# Design review: an antibody Fv against an ArnR1-like winged helix-turn-helix protein

The target is an ArnR1-like winged helix-turn-helix domain-containing protein.

Target sequence (residues cited without a prefix): MTSEIFPNPIDISISERRSKLDILITVLKSIQGGMDKPTRIMYAANMSWNSTQKVFADLLRQELIYVTEEQGARRAKKRYHLTDKGMNVLDYFQGASSLLNA

Starting Fv (heavy chain H: and light chain L:, each numbered sequentially): VH: EVQLQQSGAEVVRSGASVKLSCTASGFSLTDYIVHWVKQRPEKGLEWIGWINSKGSADYVPKFQGKATMTADTSSNTAYLQLSSLTSEDTAVYYCNAVDRKNPFKYEYWGQGTLVTVSA VL: DIVMTQSQKFMSTSVGDRVSITCKASQNVDDDLAWYQQKPGQSPKLMIYSASSRYTGVPDRFTGSGSGTDFTLTISNMQSEDLADYFCQQSEDPLWTFGAGTKLELK

Predicted complex (target, then binder):
Amino acid sequence: MTSEIFPNPIDISISERRSKLDILITVLKSIQGGMDKPTRIMYAANMSWNSTQKVFADLLRQELIYVTEEQGARRAKKRYHLTDKGMNVLDYFQGASSLLNA
Amino acid sequence: EVQLQQSGAEVVRSGASVKLSCTASGFSLTDYIVHWVKQRPEKGLEWIGWINSKGSADYVPKFQGKATMTADTSSNTAYLQLSSLTSEDTAVYYCNAVDRKNPFKYEYWGQGTLVTVSA
Amino acid sequence: DIVMTQSQKFMSTSVGDRVSITCKASQNVDDDLAWYQQKPGQSPKLMIYSASSRYTGVPDRFTGSGSGTDFTLTISNMQSEDLADYFCQQSEDPLWTFGAGTKLELK
Repeated sequence: MTSEIFPNPIDISISERRSKLDILITVLKSIQGGMDKPTRIMYAANMSWNSTQKVFADLLRQELIYVTEEQGARRAKKRYHLTDKGMNVLDYFQGASSLLNA
Repeated sequence: EVQLQQSGAEVVRSGASVKLSCTASGFSLTDYIVHWVKQRPEKGLEWIGWINSKGSADYVPKFQGKATMTADTSSNTAYLQLSSLTSEDTAVYYCNAVDRKNPFKYEYWGQGTLVTVSA
Repeated sequence: DIVMTQSQKFMSTSVGDRVSITCKASQNVDDDLAWYQQKPGQSPKLMIYSASSRYTGVPDRFTGSGSGTDFTLTISNMQSEDLADYFCQQSEDPLWTFGAGTKLELK
């Protein structure tokens, strides 16, 4: 009796979620550290520009960050900041990491 | 001690390709962004683009299709390949490495590689 | 692309002079502006970053000022070793651009 509908998805799903979570936490840490410019955050997180924009969209949708825009430029100048929710996620993750590494 | 060492001068035929290297000593490129810069006499400095240690790169539009950047963290070396060479590609090419987390506070320049394209 | 304009290609100067080199960006680049020095046969050397911060080892006679679109590099008490090409460069955009440079020459 085999289930052809459900290959071993737990290992793949867990690995994919950990990889995405690591990226999200890195971006949040960068912003917590004072980076608000998208190019600085991109460099710190070791991402491409396109990947950076997708990560920002996800973080904005989850309300972990918010964006402000400066007027007067030909292009909108975006600056990224942590929400209270974003700070709490970081605190929770750092607390769990500390316990696992201790 | 700490340096970026670039490969030696190249004389190559028009229409050919060339691959330049930029090797870091005394620090790991894993923590750096590598920029490539072209300099022709009387034309000043032109950014080609940047590449990170995961191989993600962005190019200035005029170098799309002309330049291909790669990075090999196991050899601590970044590469610039130039294809379909013409006389316009004759220049000195520099690599520049900036700290990924503190760009502009920590940076290194290679010594430059002269590429000469012959007819 | 953000165009960086250095209106003077050459500037004549003497040792001891105060020299001001200007750079204008085609759009607001905040303070994401660097100044580089380059001597013949050498790679560029970073002098000023973030518009006004001196890089390590740069003498205090080098001063960067400005923000937004208009920037100035000032060399007070110019020395013979300061004769070089000077380039501004913006990093506000993910792909950086340089000014065409200003060469300091002796009168």

All structures and binding effects described here are computed, and none has been measured.

## 1. H:N52S + L:D30N

In the starting design, the first template, H:Asn52 of CDR-H2 rests against Asn46 and hydrogen-bonds to its side chain and backbone. L:Asp30 of CDR-L1 forms a salt bridge with Arg79, touches Lys77 and lies near the like-charged Glu70.

The variant ranks lower and yields no reliable pose. Serine may be too short for the Asn46 bonds, and a neutral amide cannot keep the salt bridge, so either edit could be responsible.

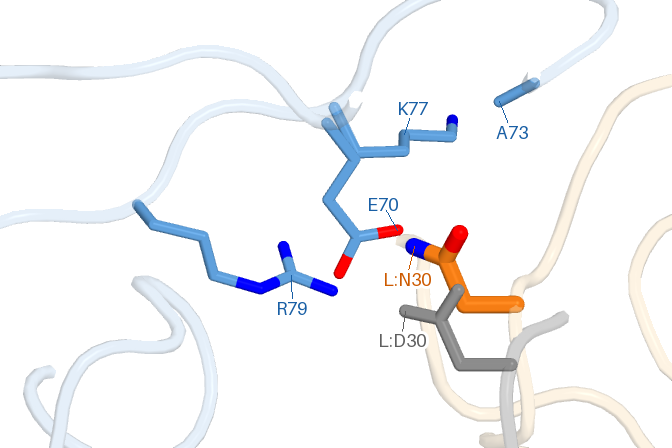
L:D30N near Glu70, Lys77 and Arg79, with the old side chain gray, the new one orange and target residues blue. Here and below, any dashes link polar atoms that lie close in one sampled model; some don't hold up in repeat predictions, and the text doesn't count them.

## 2. H:K101P + L:V29I

H:Lys101 in CDR-H3 lies against Ala44, on a target helix, while L:Val29 in CDR-L1 has no consistent target contact.

The result is a predicted loss. Proline gives up Ala44, and isoleucine only grazes Lys77. H:Asp58 settles against Ser48 and Trp49, but H:Ser53 loses its hydrogen bond to Asn46, suggesting that the disturbance reaches CDR-H2.

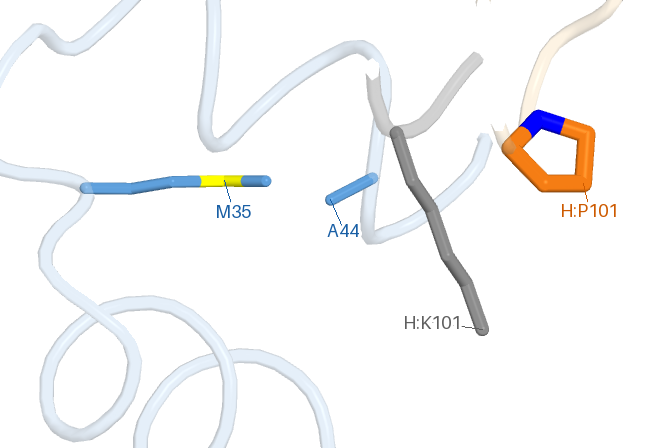
H:K101P with target Met35 and Ala44.

## 3. H:S53T + H:K54P

Both CDR-H2 positions face Asn46, in a target loop: H:Ser53 hydrogen-bonds to it, and H:Lys54 leans on it.

This pair ranks far lower, and the complex cannot be modelled with confidence. A branched residue next to a proline may distort the turn that holds Asn46, though their effects are not separated.

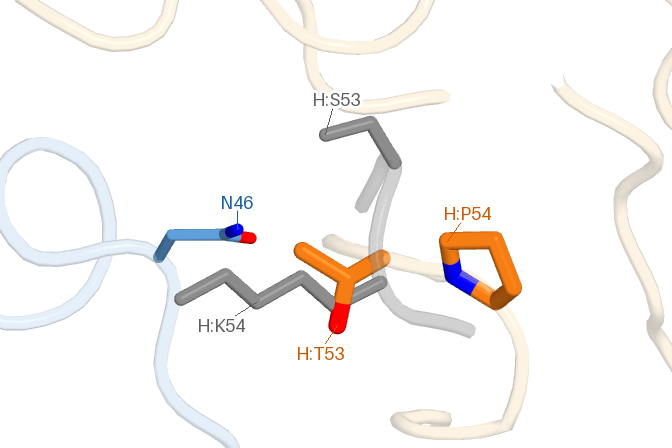
H:S53T + H:K54P beside target Asn46.

## 4. H:S53V + H:D58Q + H:R100N

H:Ser53 bonds to Asn46, and H:Asp58, further along CDR-H2, just brushes Trp49. H:Arg100 in CDR-H3 lies across Tyr43 and Asn46 and hydrogen-bonds to the Ala44 backbone.

A large predicted loss follows, with no dependable pose. Valine lacks serine's hydroxyl and asparagine lacks arginine's reach, so the hold around Asn46 plausibly weakens from both loops at once.

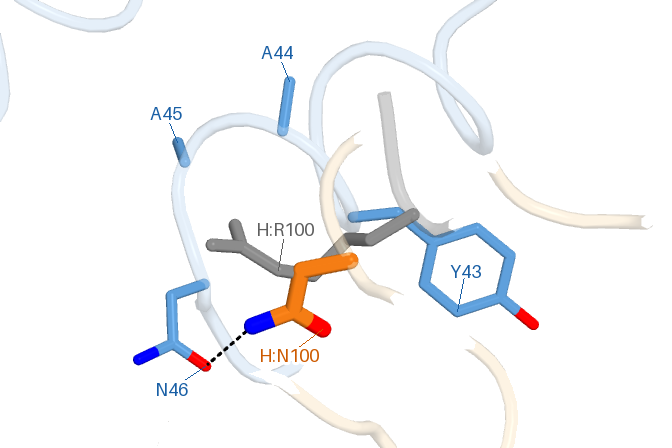
H:R100N with the target stretch from Tyr43 to Asn46.

## 5. H:K101P

Here proline alone replaces H:Lys101, which touches Ala44.

The variant ranks lower than the template. Position 101 again leaves the target, H:Ser53 loses its Asn46 bond, and H:Ser56 comes off Ser48. New contacts, including a salt bridge from L:Glu92 to Arg75, do not compensate. Proline is thus sufficient for a loss, perhaps because it constrains the backbone beside H:Arg100.

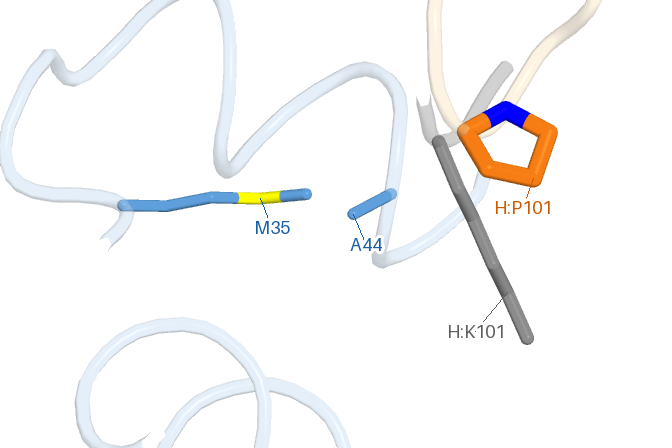
The lone H:K101P edit near Met35 and Ala44.

## 6. H:S56D + H:K101V + L:V29I

H:Ser56 in CDR-H2 sits against Ser48, H:Lys101 touches Ala44, and L:Val29 has no lasting target partner.

Together the edits give a predicted gain and pass into the template. H:Asp56 lies against Met47 and Ser48 and hydrogen-bonds to the Ser48 backbone, while H:Lys54 gains a bond to the Asn46 backbone. H:Val101 keeps the Ala44 contact, and its own backbone bonds to Arg40. L:Ile29 merely skims Lys77. The added hydrogen bonds are a likely explanation, but no edit can take sole credit.

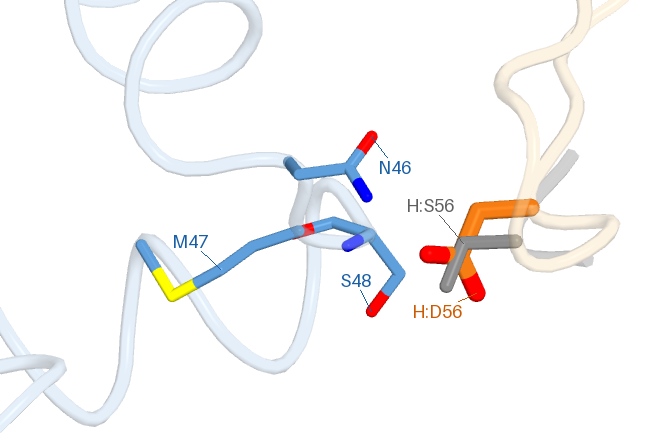
H:S56D alongside Asn46, Met47 and Ser48.

## 7. H:D56E + L:D32N

In the new template, H:Asp56 contacts Met47 and Ser48, and L:Asp32 in CDR-L1 forms a salt bridge with Lys37.

The predicted loss is large. Glutamate keeps the Ser48 backbone bond but loses the packing, and L:Asn32 meets Lys37 with a hydrogen bond and packing in place of charge pairing. H:Val101 also leaves Ala44. Excess length at H:56, lost charge at L:32, or both may be the cause.

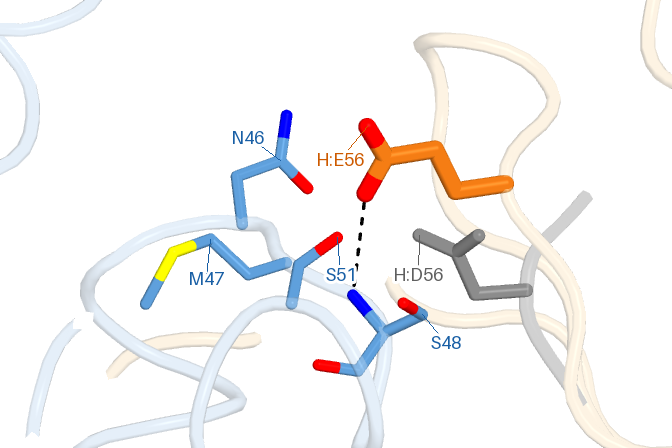
H:D56E among Asn46, Met47, Ser48 and Ser51.

## 8. H:D56I

Isoleucine replaces H:Asp56, which rests on Met47 and Ser48 and bonds to the latter's backbone.

This single edit ranks far lower. H:Ile56 touches only Ser48, the pose shifts, and H:Ser53 and H:Lys54 both lose their bonds to Asn46. A hydrocarbon side chain cannot accept a hydrogen bond, and losing that anchor may unseat the rest of CDR-H2.

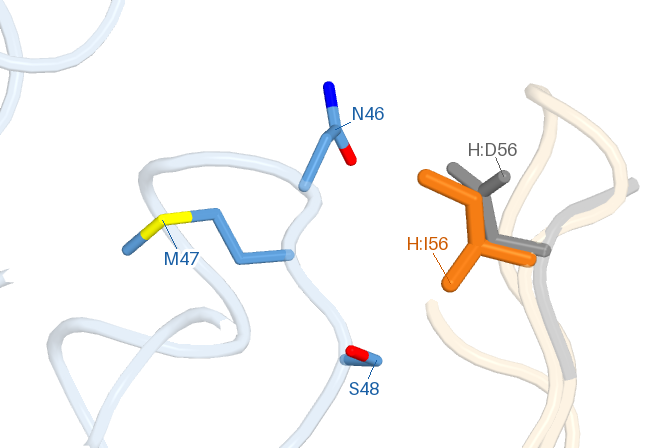
H:D56I near Asn46, Met47 and Ser48, with the old binder laid onto the new pose.

## 9. H:R100W

H:Arg100, which spans Tyr43 and Asn46 and bonds to the Ala44 backbone, becomes tryptophan.

The edit brings a large predicted loss. In a shifted pose, the ring covers Ala44, Ala45 and Asn46 but makes no backbone bond. H:Trp50 parts from Tyr43, and H:Ser53 loses its Asn46 bond. This helix end appears to suit a flexible hydrogen-bond donor better than a rigid ring.

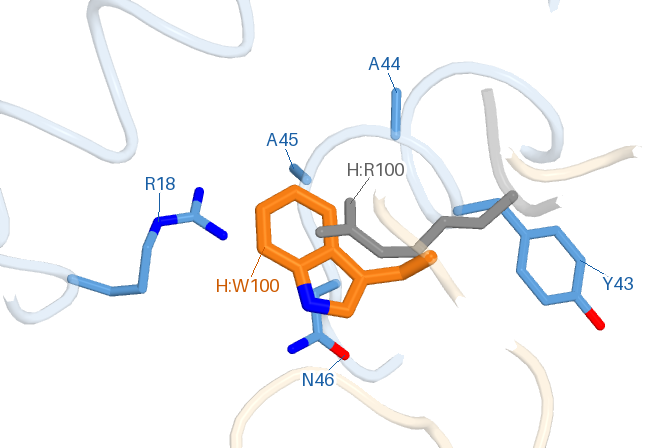
H:R100W with Arg18 and the stretch from Tyr43 to Asn46.

## 10. H:D56N

This edit keeps the shape of H:Asp56, the partner of Met47 and Ser48, while removing its charge.

The amide ranks lower. It still touches both residues, but the Ser48 backbone bond disappears, as does the bond from H:Lys54 to the Asn46 backbone. Shape seems sufficient for packing, whereas the carboxylate is probably the better acceptor for a backbone NH.

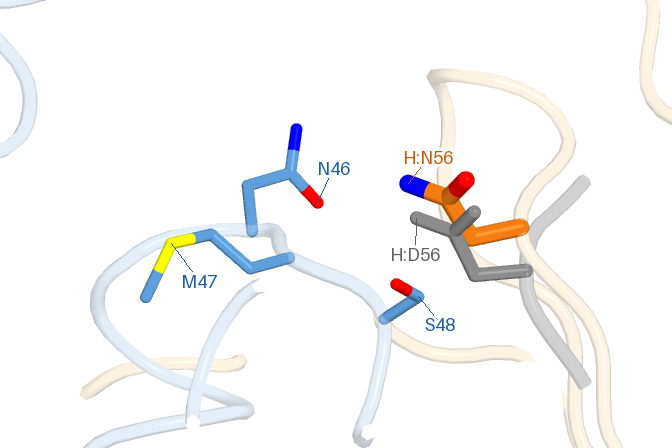
H:D56N facing Asn46, Met47 and Ser48.

## 11. H:N52Q + H:D56Q

H:Asn52 touches and hydrogen-bonds to Asn46, and H:Asp56 engages the adjacent Met47 and Ser48. Both become glutamine.

The variant falls far below the template in rank, and its placement is uncertain. Each side chain grows by a methylene and H:56 also loses its charge, which may spoil a closely spaced polar fit.

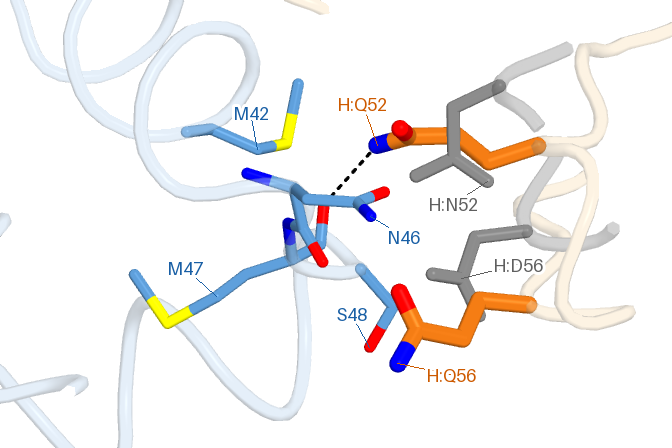
H:N52Q + H:D56Q with Met42, Asn46, Met47 and Ser48.

## 12. H:S53N + H:D56N

H:Ser53 hydrogen-bonds to Asn46, while H:Asp56 holds the Ser48 backbone and touches Met47.

The combination is a predicted loss. H:Asn53 preserves the bond to Asn46, although H:Asn52 no longer packs there. The backbone bonds missing in variant 10 are missing again, so H:D56N could account for the result, with no clear rescue by H:S53N.

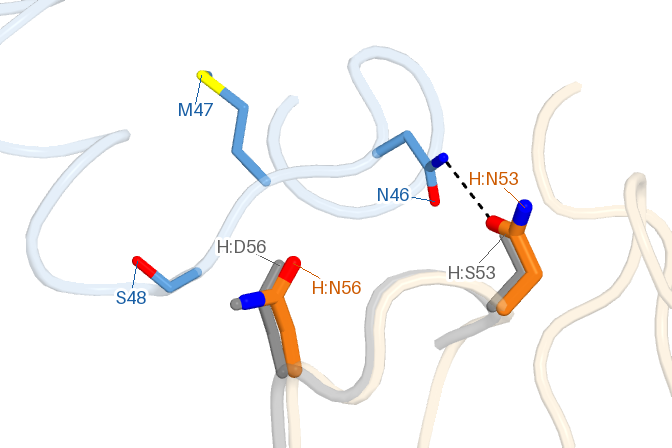
H:S53N + H:D56N next to Asn46, Met47 and Ser48.

## 13. H:R100L + L:L95G

H:Arg100 contacts Tyr43, Asn46 and the Ala44 backbone, whereas L:Leu95 in CDR-L3 has no stable target contact.

These edits rank far lower. H:Leu100 retains only Asn46, and L:Gly95 gains no partner. H:Trp50 loses Tyr43 and H:Ser53 loses its Asn46 bond, echoing variant 9. Arginine's removal is therefore a likely contributor, though glycine could also loosen CDR-L3.

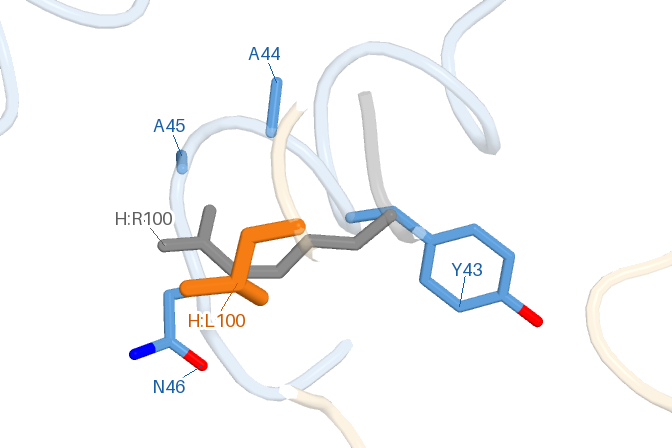
H:R100L beside Tyr43, Ala44, Ala45 and Asn46.

## 14. H:K54N + H:D56I

H:Lys54 rests on Asn46 and bonds to its backbone, much as H:Asp56 does at Ser48.

The outcome is a large predicted loss, without a trustworthy pose. Isoleucine at H:56 is already very costly alone, so this says little about asparagine at H:54.

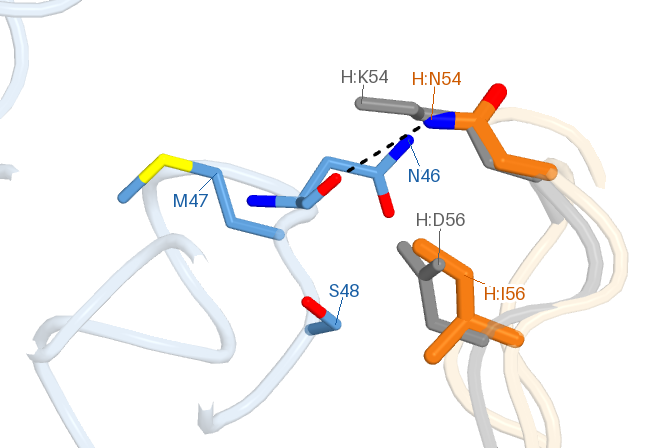
H:K54N + H:D56I near Asn46, Met47 and Ser48.

## 15. H:D58E + H:V98G

Neither H:Asp58 in CDR-H2 nor H:Val98 in CDR-H3 maintains a target contact in the template.

The variant ranks far higher, and both edits are carried forward. H:Glu58 forms a salt bridge with Arg75, which also comes to rest against L:Pro94. Glutamate's extra methylene plausibly brings the charge within reach. H:Gly98 makes no contact but might alter how CDR-H3 sits, so the gain belongs to the pair.

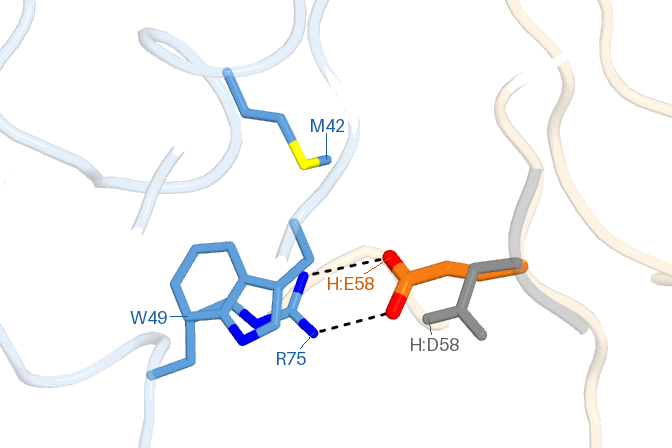
H:D58E with Met42, Trp49 and Arg75.

## 16. L:N28W

Tryptophan replaces L:Asn28, a CDR-L1 residue whose backbone hydrogen-bonds to Lys77.

A predicted gain makes this the template. L:Trp28 lies against Gln71 in a target loop, and L:Asp30 is no longer close to Glu70. Broader packing and reduced charge repulsion may outweigh the loss of both the Lys77 bond and the salt bridge from L:Asp93 to Arg75.

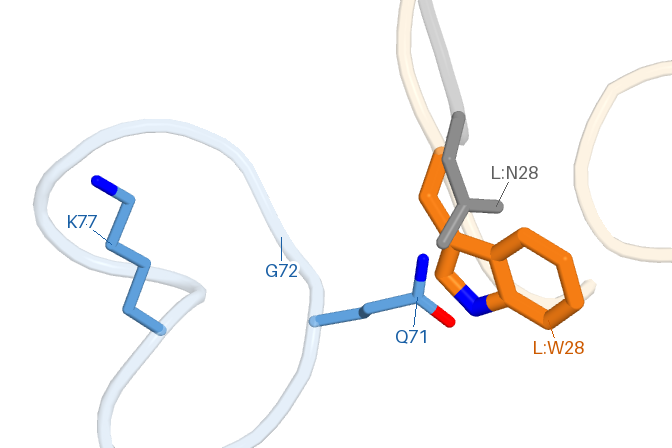
L:N28W beside Gln71, Gly72 and Lys77.

## 17. H:D99H + H:E107F + L:W28N

H:Asp99 and H:Glu107 in CDR-H3 have no regular target partners. L:Trp28, which touches Gln71, returns to asparagine.

This set ranks lower. The backbone bond to Lys77 returns and L:Glu92 pairs with that lysine, but L:Asp30 is again near Glu70 and loses a salt bridge to Lys37. The reversal fits variant 16, although the heavy-chain edits may contribute too.

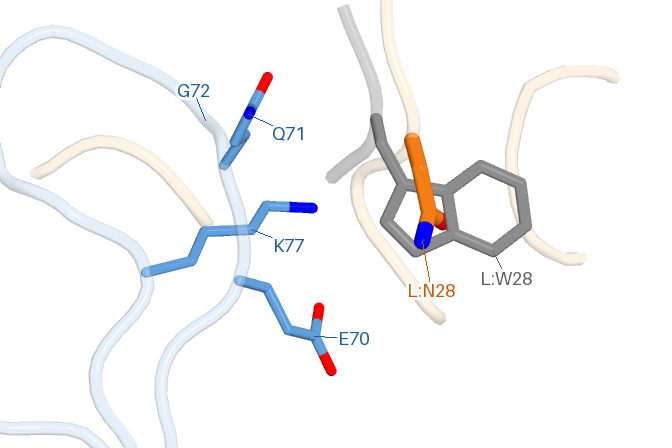
L:W28N with Glu70, Gln71, Gly72 and Lys77.

## 18. H:T30V + H:N52V + L:I29T

H:Thr30 in CDR-H1 only grazes Asn46, whereas H:Asn52 rests on it and hydrogen-bonds to it. L:Ile29 has no persistent contact in this template.

The predicted loss is large, and no pose is well defined. Valine cannot replace asparagine's side-chain hydrogen bond at H:52, a plausible cause that remains entangled with the other edits.

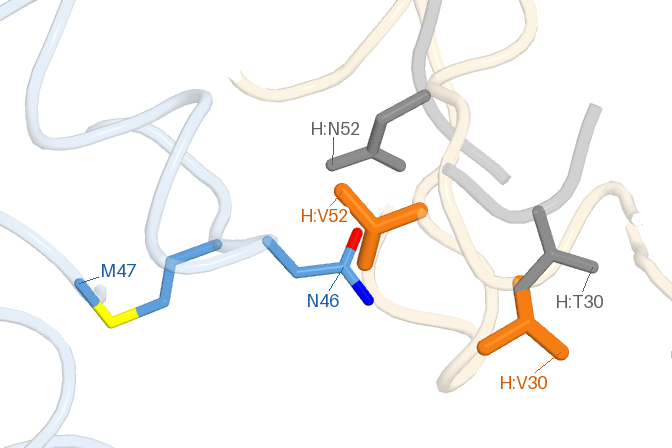
H:T30V + H:N52V near Asn46 and Met47.

## The resulting design

Variant 16 is the best overall and ranks far higher than the start. It carries H:S56D + H:D58E + H:V98G + H:K101V + L:N28W + L:V29I, and its interface is predicted with confidence.

Final sequence: VH: EVQLQQSGAEVVRSGASVKLSCTASGFSLTDYIVHWVKQRPEKGLEWIGWINSKGDAEYVPKFQGKATMTADTSSNTAYLQLSSLTSEDTAVYYCNAGDRVNPFKYEYWGQGTLVTVSA VL: DIVMTQSQKFMSTSVGDRVSITCKASQWIDDDLAWYQQKPGQSPKLMIYSASSRYTGVPDRFTGSGSGTDFTLTISNMQSEDLADYFCQQSEDPLWTFGAGTKLELK

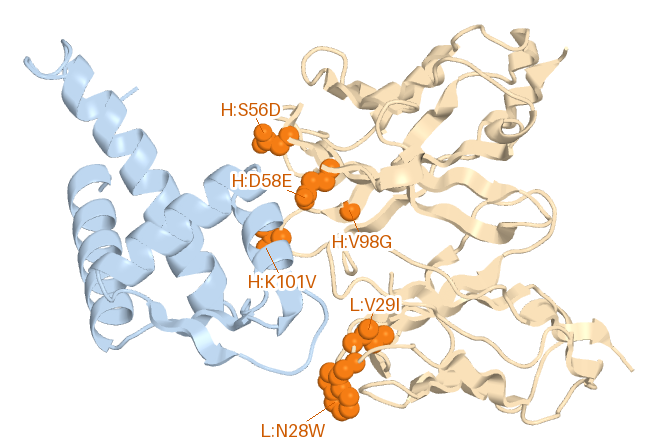
The whole final complex, with the target pale blue, the binder pale orange and side chains that differ from the start as orange spheres.

## What this target wants from a binder

The predictions favor a precise polar fit between CDR-H2 and the loop from Asn46 to Ser48. H:Asn52, H:Ser53 and H:Lys54 all hydrogen-bond to Asn46; every variant that alters them ranks lower, though none is edited alone. At H:56 the preference is for a short carboxylate that both packs and bonds to the Ser48 backbone: aspartate ranks above asparagine and far above isoleucine.

On the preceding helix, H:Ile33 and H:Trp50 supply hydrophobic packing against Tyr43, with the tryptophan also covering Met42. H:100 favors arginine, a long donor that reaches the Ala44 backbone, and H:101 accommodates valine against Met35 and Ala44.

The target's basic residues are met by acids in the model: H:Glu58 pairs with Arg75, L:Asp32 with Lys37, and L:Asp30 and L:Glu92 with both Lys37 and Arg79. H:Glu58 is best kept with H:Gly98, since their predicted gain is shared. At L:28, a tryptophan against Gln71 is favored over asparagine.

The predictions argue against proline at H:101, an uncharged replacement for H:Asp56 and hydrophobic replacements for H:Arg100. On the weaker evidence of combined edits, they also discourage proline at H:54, longer side chains at H:52 and H:56, and neutralizing the CDR-L1 acids.